Biochemist: The target is a Sel1 repeat family protein from the Pseudomonas fluorescens group: MRVAEWLLDSPRLGDSRNAKHLAGRLLKQPAREGVVAAQSRLGQLMCRECGNARDRRIGQDLLRQAARAGDRRAQQELGLLED

The starting nanobody, numbered sequentially, is: QVQLQESGGGLVQAGGSLTLSCAVSGLISSLDAVGWFRQAPGKEREFVAAIYLDDGDTYYTDSVKGRFTISRDNAKNTVFLQMNSLKPEDTAVYYCAAARANVFVRPSYPSDYQYWGQGTQVTVSS

Modelled complex:
Amino acid sequence: MRVAEWLLDSPRLGDSRNAKHLAGRLLKQPAREGVVAAQSRLGQLMCRECGNARDRRIGQDLLRQAARAGDRRAQQELGLLED
Amino acid sequence: QVQLQESGGGLVQAGGSLTLSCAVSGLISSLDAVGWFRQAPGKEREFVAAIYLDDGDTYYTDSVKGRFTISRDNAKNTVFLQMNSLKPEDTAVYYCAAARANVFVRPSYPSDYQYWGQGTQVTVSS
């Protein structure tokens, strides 16, 4: 979890395509295990970086899971998608 | 359409080993994960282990870590559960389950799995 957050939140690394791919891989295990922050960040990444409808749908599902658990990032992100 | 067939259950003494098999047929490319669940009499169904087909990652409930191993044979579309150091507490009906790749699958949530086998009995005697 911490390495993925460092990659995404770094001022120098956070916009890098390689950093986003690595962060996505690192978030998968904690998201599968139900870590709400990992579900939120992975969902956000998949919705924003997706090249297809399937990845967007899975990203939205992750955001809904995190939002039901009270995660504010996920709630805000879903509000933007439902415009 | 996906079908699952379990085999390999039976009676074994405590400390013994069994290997369960789950033969997967049908549209396997639509699946994200295959897992094993178990249900003891009078208890709710519980997660045992899962393997993800895209990356090979495995997940285990704590009570089986170090004793059980989930694996797959890519050539035969079969998922295995090797059970070592069996205890009477492992006695249950074991179910194979498969999850479609259309949602984000959580390995320990039965509701995330759409296909289920009939179950195979494992009985561990003292």
């Amino acid at each position: 979890m911490r390495v993925a957050e460092w990659l995404l939140d770094s001022p120098r690394l956070g916009d890098s395509r390689n950093a986003k791919h690595l962060a996505g891989r690192l978030l998968k295990q904690p998201a599968r295990e139900g870590v709400v922050a990992a579900q939120s960040r992975l969902g956000q990444l998949m919705c924003r970086e997706c090249g297809n409808a399937r990845d967007r749908r899975i990203g939205q599902d992750l955001l809904r899971q995190a939002a039901r658990a009270g995660d504010r990032r996920a709630q805000q992100e879903l509000g933007l998608l439902e415009d | 359409q996906v079908q699952l067939q379990e085999s390999g259950g039976g009676l074994v003494q405590a400390g013994g080993s069994l290997t369960l098999s789950c033969a997967v047929s049908g549209l396997i490319s639509s699946l994200d994960a295959v897992g094993w669940f178990r249900q003891a009499p009078g208890k709710e169904r519980e997660f045992v282990a899962a393997i993800y087909l895209d990356d090979g990652d495995t997940y285990y409930t704590d009570s089986v870590k170090g004793r059980f191993t989930i694996s797959r044979d890519n050539a035969k579309n079969t998922v295995f559960l090797q059970m070592n150091s069996l205890k009477p507490e492992d006695t249950a009906v074991y179910y194979c389950a498969a999850a479609r790749a259309n949602v984000f699958v959580r390995p320990s949530y039965p509701s995330d799995y759409q296909y289920w086998g009939q179950g195979t009995q494992v009985t561990v005697s003292s």

Structural biologist: All structures and binding changes here are computed, and none is confirmed by measurement.

Biochemist: With leucines in place of the binder's Asp55 and Pro107, is it a stronger or weaker candidate?

Structural biologist: Weaker, the predictions suggest. Asp55 in CDR2 forms a salt bridge with target Arg32, and Pro107 in CDR3 rests against that arginine. The variant has no reliable placement; lost charge or a looser loop could be responsible.

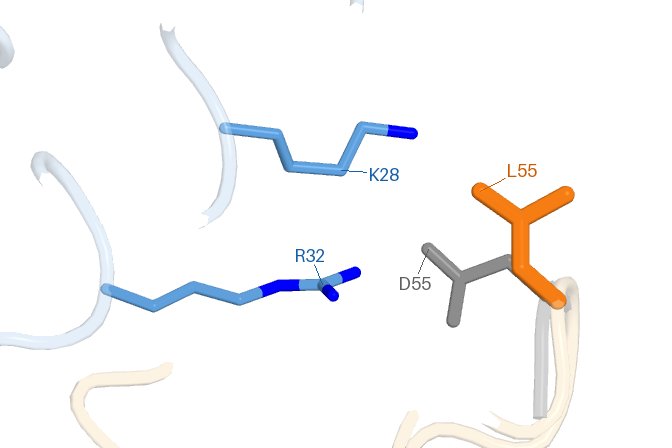
Leucine in place of Asp55, overlaid near Lys28 and Arg32, with the old side chain gray, the new orange and target residues blue. Each close-up shows one of several predicted models, with close polar atoms joined by dashes; the text goes by what most predictions agree on, which may be fewer bonds.

Biochemist: Does tryptophan in place of the binder's Tyr52 hurt predicted binding?

Structural biologist: Yes, it does. Tyr52 in CDR2 lies against target Arg32. The variant's position is uncertain, but the larger ring may fit poorly there.

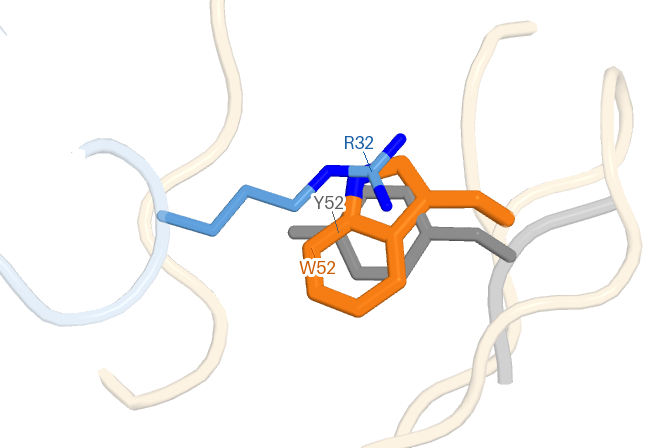
Tryptophan in place of Tyr52, beside target Arg32.

Biochemist: Would one expect poorer binding with tyrosine in place of our Asp55 and valine in place of Ala101?

Structural biologist: Yes, weaker binding is predicted. Tyrosine cannot keep the salt bridge to target Arg32. Ala101 in CDR3 hydrogen-bonds to target Arg54 through its backbone, which valine might disturb. With the complex unresolved, I cannot separate the edits.

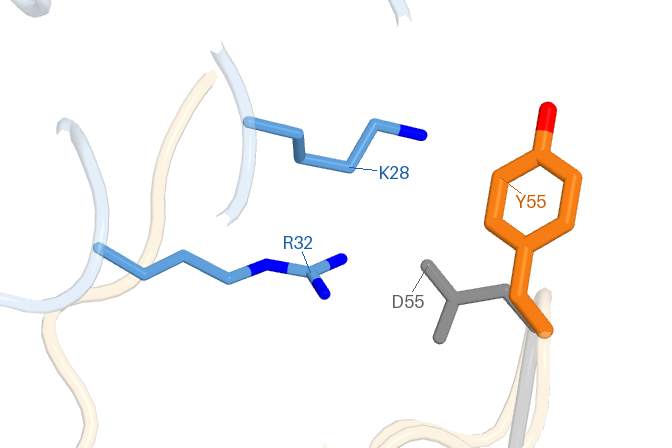
Tyrosine in place of Asp55, overlaid near target Lys28 and Arg32.

Biochemist: Would aspartate in place of our Tyr52, glutamate in place of Asp55 and histidine in place of Tyr59 be preferred?

Structural biologist: No, the working design is predicted to bind better. Its Tyr59 in CDR2 lies across target Gln29, Arg32 and Glu33 and hydrogen-bonds to Arg32. No dependable arrangement emerges, so extra negative charge apparently cannot offset the other changes.

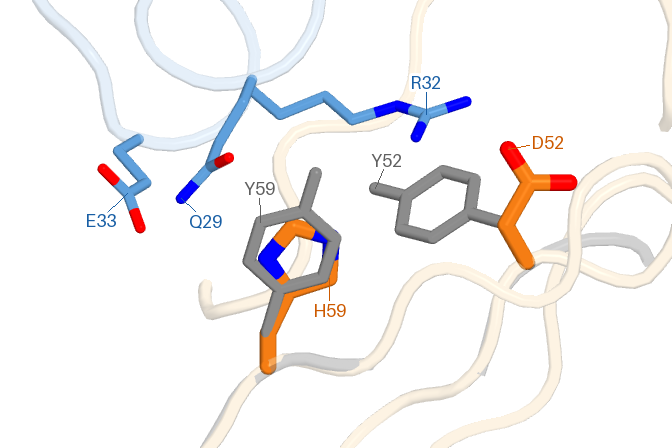
Histidine in place of Tyr59 and aspartate in place of Tyr52, overlaid near target Gln29, Arg32 and Glu33.

Biochemist: Is the binder a stronger or weaker candidate with leucine in place of Arg106?

Structural biologist: Weaker, as modelled. Arg106 in CDR3 leans on target Gln65. The new contacts are uncertain, but a shorter, nonpolar side chain may suit that polar neighbor less well.

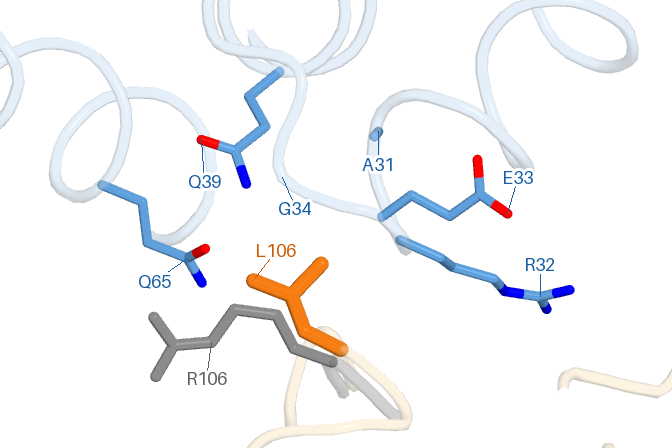
Leucine in place of Arg106, overlaid near target Arg32, Gln39 and Gln65.

Biochemist: Does it hurt to put glutamine in place of our Tyr52, isoleucine in place of Val103 and lysine in place of Val105?

Structural biologist: Yes, predicted binding suffers. Both CDR3 valines only graze the target, Val103 at Ile58 and Asp61, Val105 at Arg32. The variant cannot be placed reliably; around target Arg32, losing a ring and adding positive charge are both suspects.

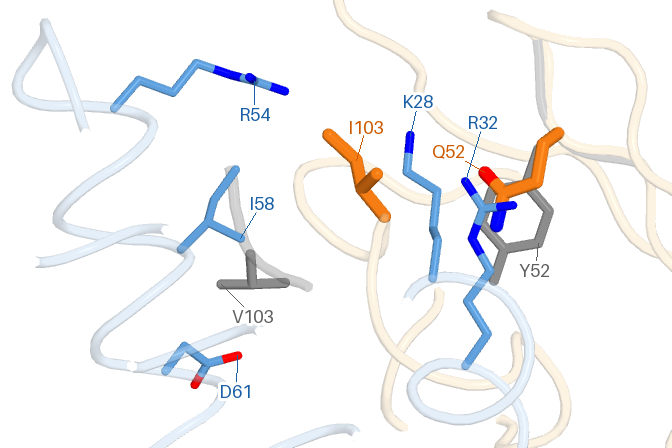
Isoleucine in place of Val103 and glutamine in place of Tyr52, overlaid near target Arg32, Ile58 and Asp61.

Biochemist: Should we expect poorer binding with histidine in place of our Tyr52 and arginine in place of Tyr59?

Structural biologist: Yes, weaker binding is expected. Both tyrosines contact target Arg32, which an incoming arginine might repel. That is inference, since the variant's orientation is unclear.

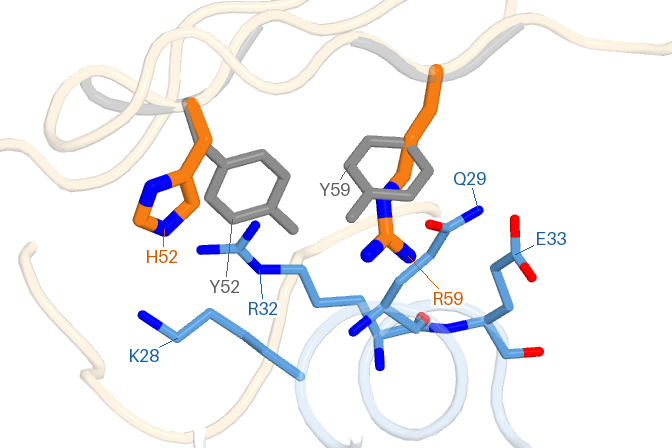
Arginine in place of Tyr59 and histidine in place of Tyr52, overlaid near target Gln29, Arg32 and Glu33.

Biochemist: Would arginine in place of our Tyr59, lysine in place of Val103 and glutamine in place of Phe104 be preferred?

Structural biologist: No, the predictions favor the working design. Phe104 in CDR3 nestles among target Ala31, Arg32, Ile58 and Leu62, its backbone hydrogen-bonding to Asp61. Glutamine probably suits that largely hydrophobic patch poorly, though the complex is uncertain and the other edits may contribute.

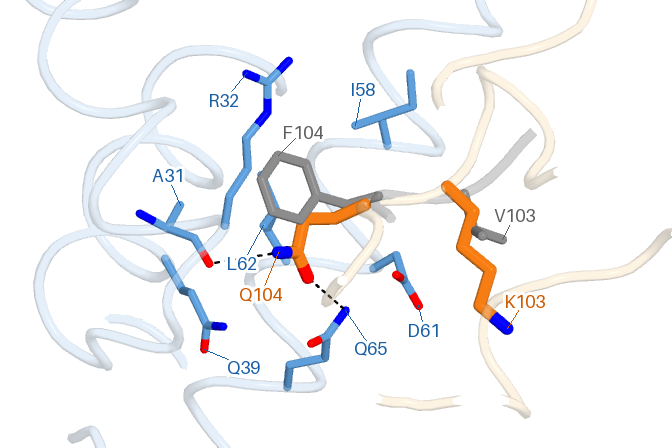
Glutamine in place of Phe104 and lysine in place of Val103, near target Ala31, Ile58, Asp61 and Leu62.

Biochemist: Stronger or weaker with tryptophan in place of our Tyr52, aspartate in place of Tyr59 and serine in place of Arg106?

Structural biologist: Weaker in the predictions, without a trustworthy placement. This tryptophan is already unfavorable alone, and the shorter replacements probably cover less of target Arg32 and Gln65.

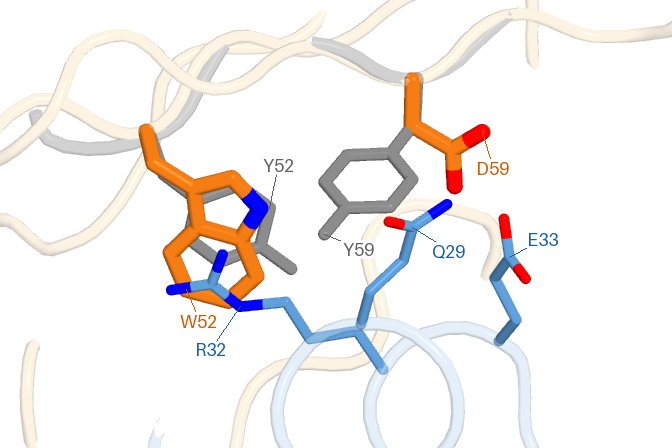
Aspartate in place of Tyr59 and tryptophan in place of Tyr52, overlaid near target Gln29, Arg32 and Glu33.

Biochemist: Does arginine in place of the binder's Ser108 hurt?

Structural biologist: No, it is predicted to help. This CDR3 serine makes no lasting contact, whereas arginine reaches target Glu33 and forms a salt bridge, the likely source of the gain. Our Val103 also settles against target Asp61. This becomes the working design.

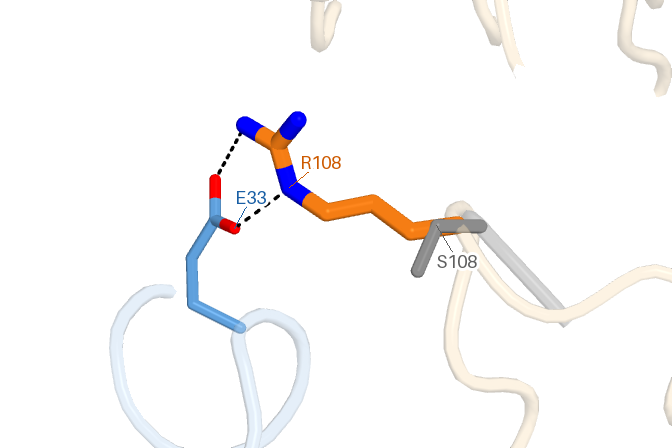
Arginine in place of Ser108, beside target Glu33.

Biochemist: Would one expect poorer binding with tryptophan in place of our Val105?

Structural biologist: Yes, much weaker binding is predicted. Valine only brushes target Arg32, yet that need not mean spare room. Tryptophan may crowd the interface or reshape CDR3; the model is too uncertain to say.

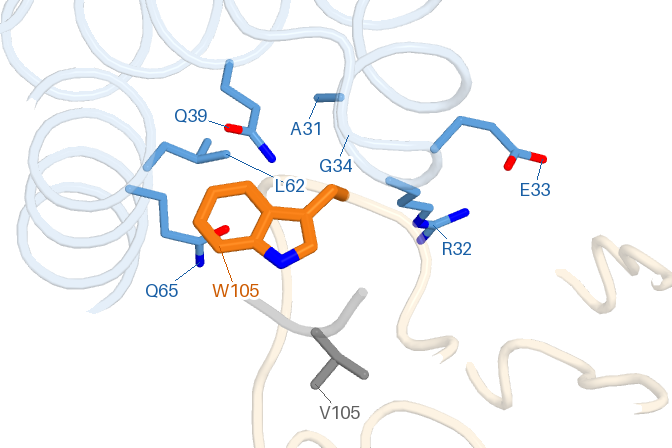
Tryptophan in place of Val105, overlaid near target Arg32, Glu33 and Gln39.

Biochemist: Would lysine in place of our Tyr52, serine in place of Asp55 and lysine in place of Arg106 be preferred?

Structural biologist: No, the working design is predicted to bind far better. There, Asp55 pairs with target Lys28 and Arg32, while Arg106 skims target Arg32, Gln39 and Gln65. The variant lacks a clear orientation; removing an acid and adding a base near Arg32 plausibly upsets the charge match.

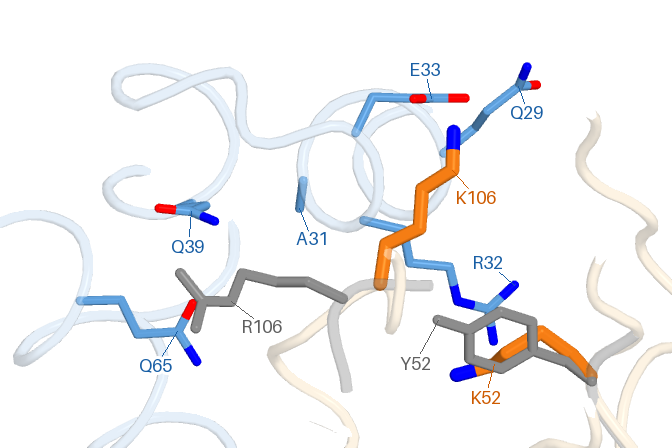
Lysines in place of Arg106 and Tyr52, overlaid near target Arg32, Gln39 and Gln65.

Biochemist: Stronger or weaker with proline in place of our Asn102 and tryptophan in place of Phe104?

Structural biologist: Stronger, by prediction, and both edits join the working design. Proline rests on target Arg57, which asparagine only grazes, and may stiffen CDR3. Tryptophan keeps phenylalanine's contacts, adds packing with target Leu42 and Gln65, and hydrogen-bonds to the backbone of target Ala31.

Elsewhere, our Asp32 gains a salt bridge to target Arg54, our Ala101 trades its hydrogen bond for contact with target Ile58, and our Arg106 leans on target Arg32, while Val103 eases off target Asp61. Neither edit can take sole credit.

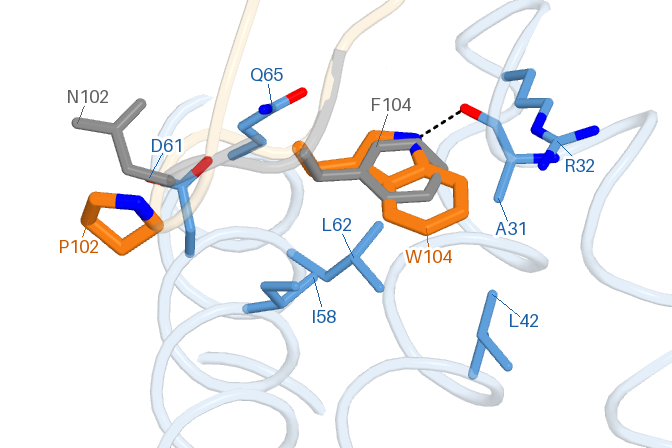
Tryptophan in place of Phe104 and proline in place of Asn102, with target Ala31, Leu42, Ile58 and Leu62.

Biochemist: Do phenylalanine in place of our Tyr52 and alanine in place of Tyr109 hurt?

Structural biologist: Yes, predicted binding falls sharply. Phenylalanine still lies against target Arg32, and position 109 has no stable target contact either way. Yet our Trp104 loses hydrogen bonds to target Ala31 and Gln65, and our Ala101 leaves target Ile58. Perhaps Tyr109 supports CDR3, though this step doesn't isolate it.

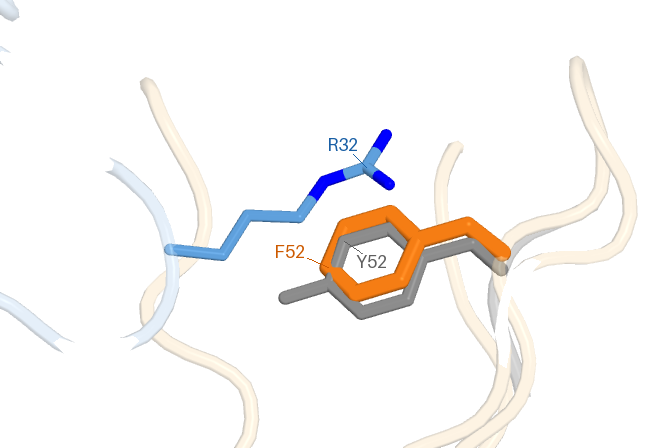
Phenylalanine in place of Tyr52, beside target Arg32.

Biochemist: Should we expect poorer binding with phenylalanine in place of our Tyr52, glycine in place of Arg100 and phenylalanine in place of Trp104?

Structural biologist: No, better binding is predicted, and all three carry forward. Phe52 keeps the contact with target Arg32. Phe104 gives up the hydrogen bond to target Ala31 and packing with Gln65, but still reaches Leu42. Position 100 in CDR3 makes no lasting contact, while our Ser30 gains a backbone hydrogen bond to target Arg54.

The contacts don't fully explain the gain. Phe52's presence here does point toward Ala109 as the previous step's problem.

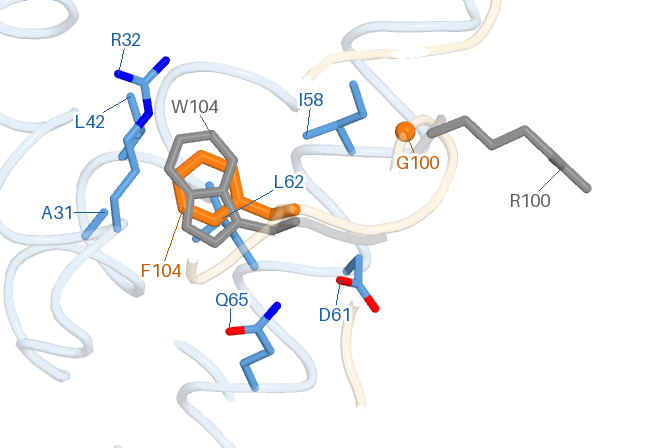
Phenylalanine in place of Trp104 and glycine in place of Arg100, with target Ala31, Leu42, Ile58 and Leu62.

Biochemist: Would serine in place of our Tyr59 and isoleucine in place of Phe104 be preferred?

Structural biologist: No, the working design is expected to bind far better. Its Tyr59 spans target Gln29, Arg32 and Glu33, and its Phe104 occupies the hydrophobic patch. The variant cannot be positioned with confidence; either lost ring could matter.

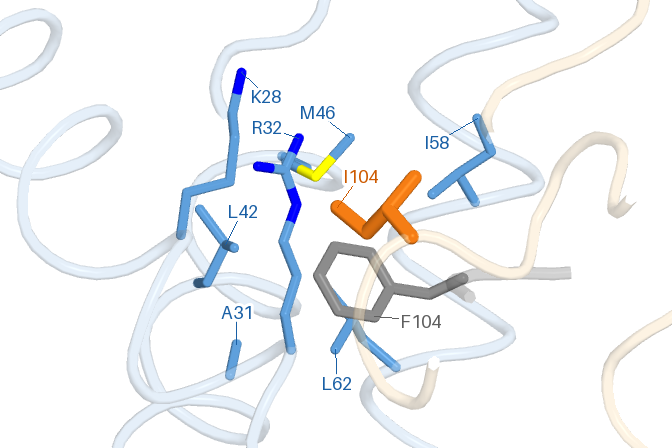
Isoleucine in place of Phe104, overlaid near target Ala31, Leu42, Ile58 and Leu62.

Biochemist: Which design is best overall?

Structural biologist: The one carrying Phe52, Gly100, Pro102 and Arg108, with Phe104 restored. Its modelled interface is confident, and it is predicted to bind far better than the start: QVQLQESGGGLVQAGGSLTLSCAVSGLISSLDAVGWFRQAPGKEREFVAAIFLDDGDTYYTDSVKGRFTISRDNAKNTVFLQMNSLKPEDTAVYYCAAAGAPVFVRPRYPSDYQYWGQGTQVTVSS

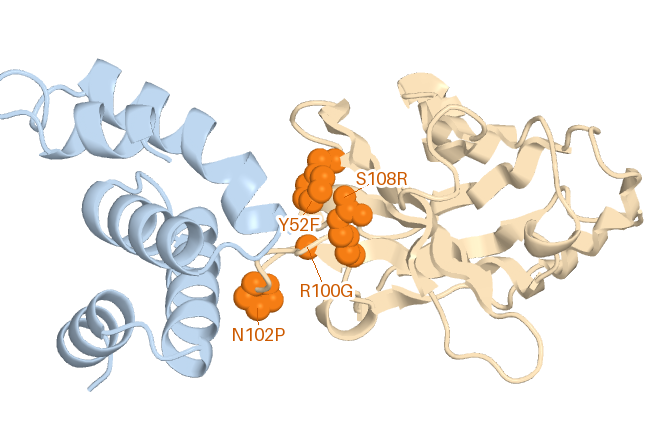
The final complex, with the target pale blue, the binder pale orange and side chains differing from the start as orange spheres.

Biochemist: What does this target want from a binder?

Structural biologist: The predictions favor surrounding target Arg32 with acids at binder positions 54, 55 and 57 and modest aromatic rings at 52 and 59, with Arg106 and Pro107 alongside. They favor an aromatic residue at binder position 104 against target Ala31, Leu42, Ile58 and Leu62, its backbone bonding to Asp61 and Gln65. Binder Arg108 pairs with target Glu33, binder Ser30 and Asp32 hold target Arg54, and binder Pro102 meets target Arg57.

They disfavor tryptophan at binder positions 52 or 105 and leucine at 106. Less certainly, because those edits come in combinations, they argue against replacing the binder's Asp55, Tyr59 or Tyr109, adding positive charge to CDR2, or losing the ring at 104.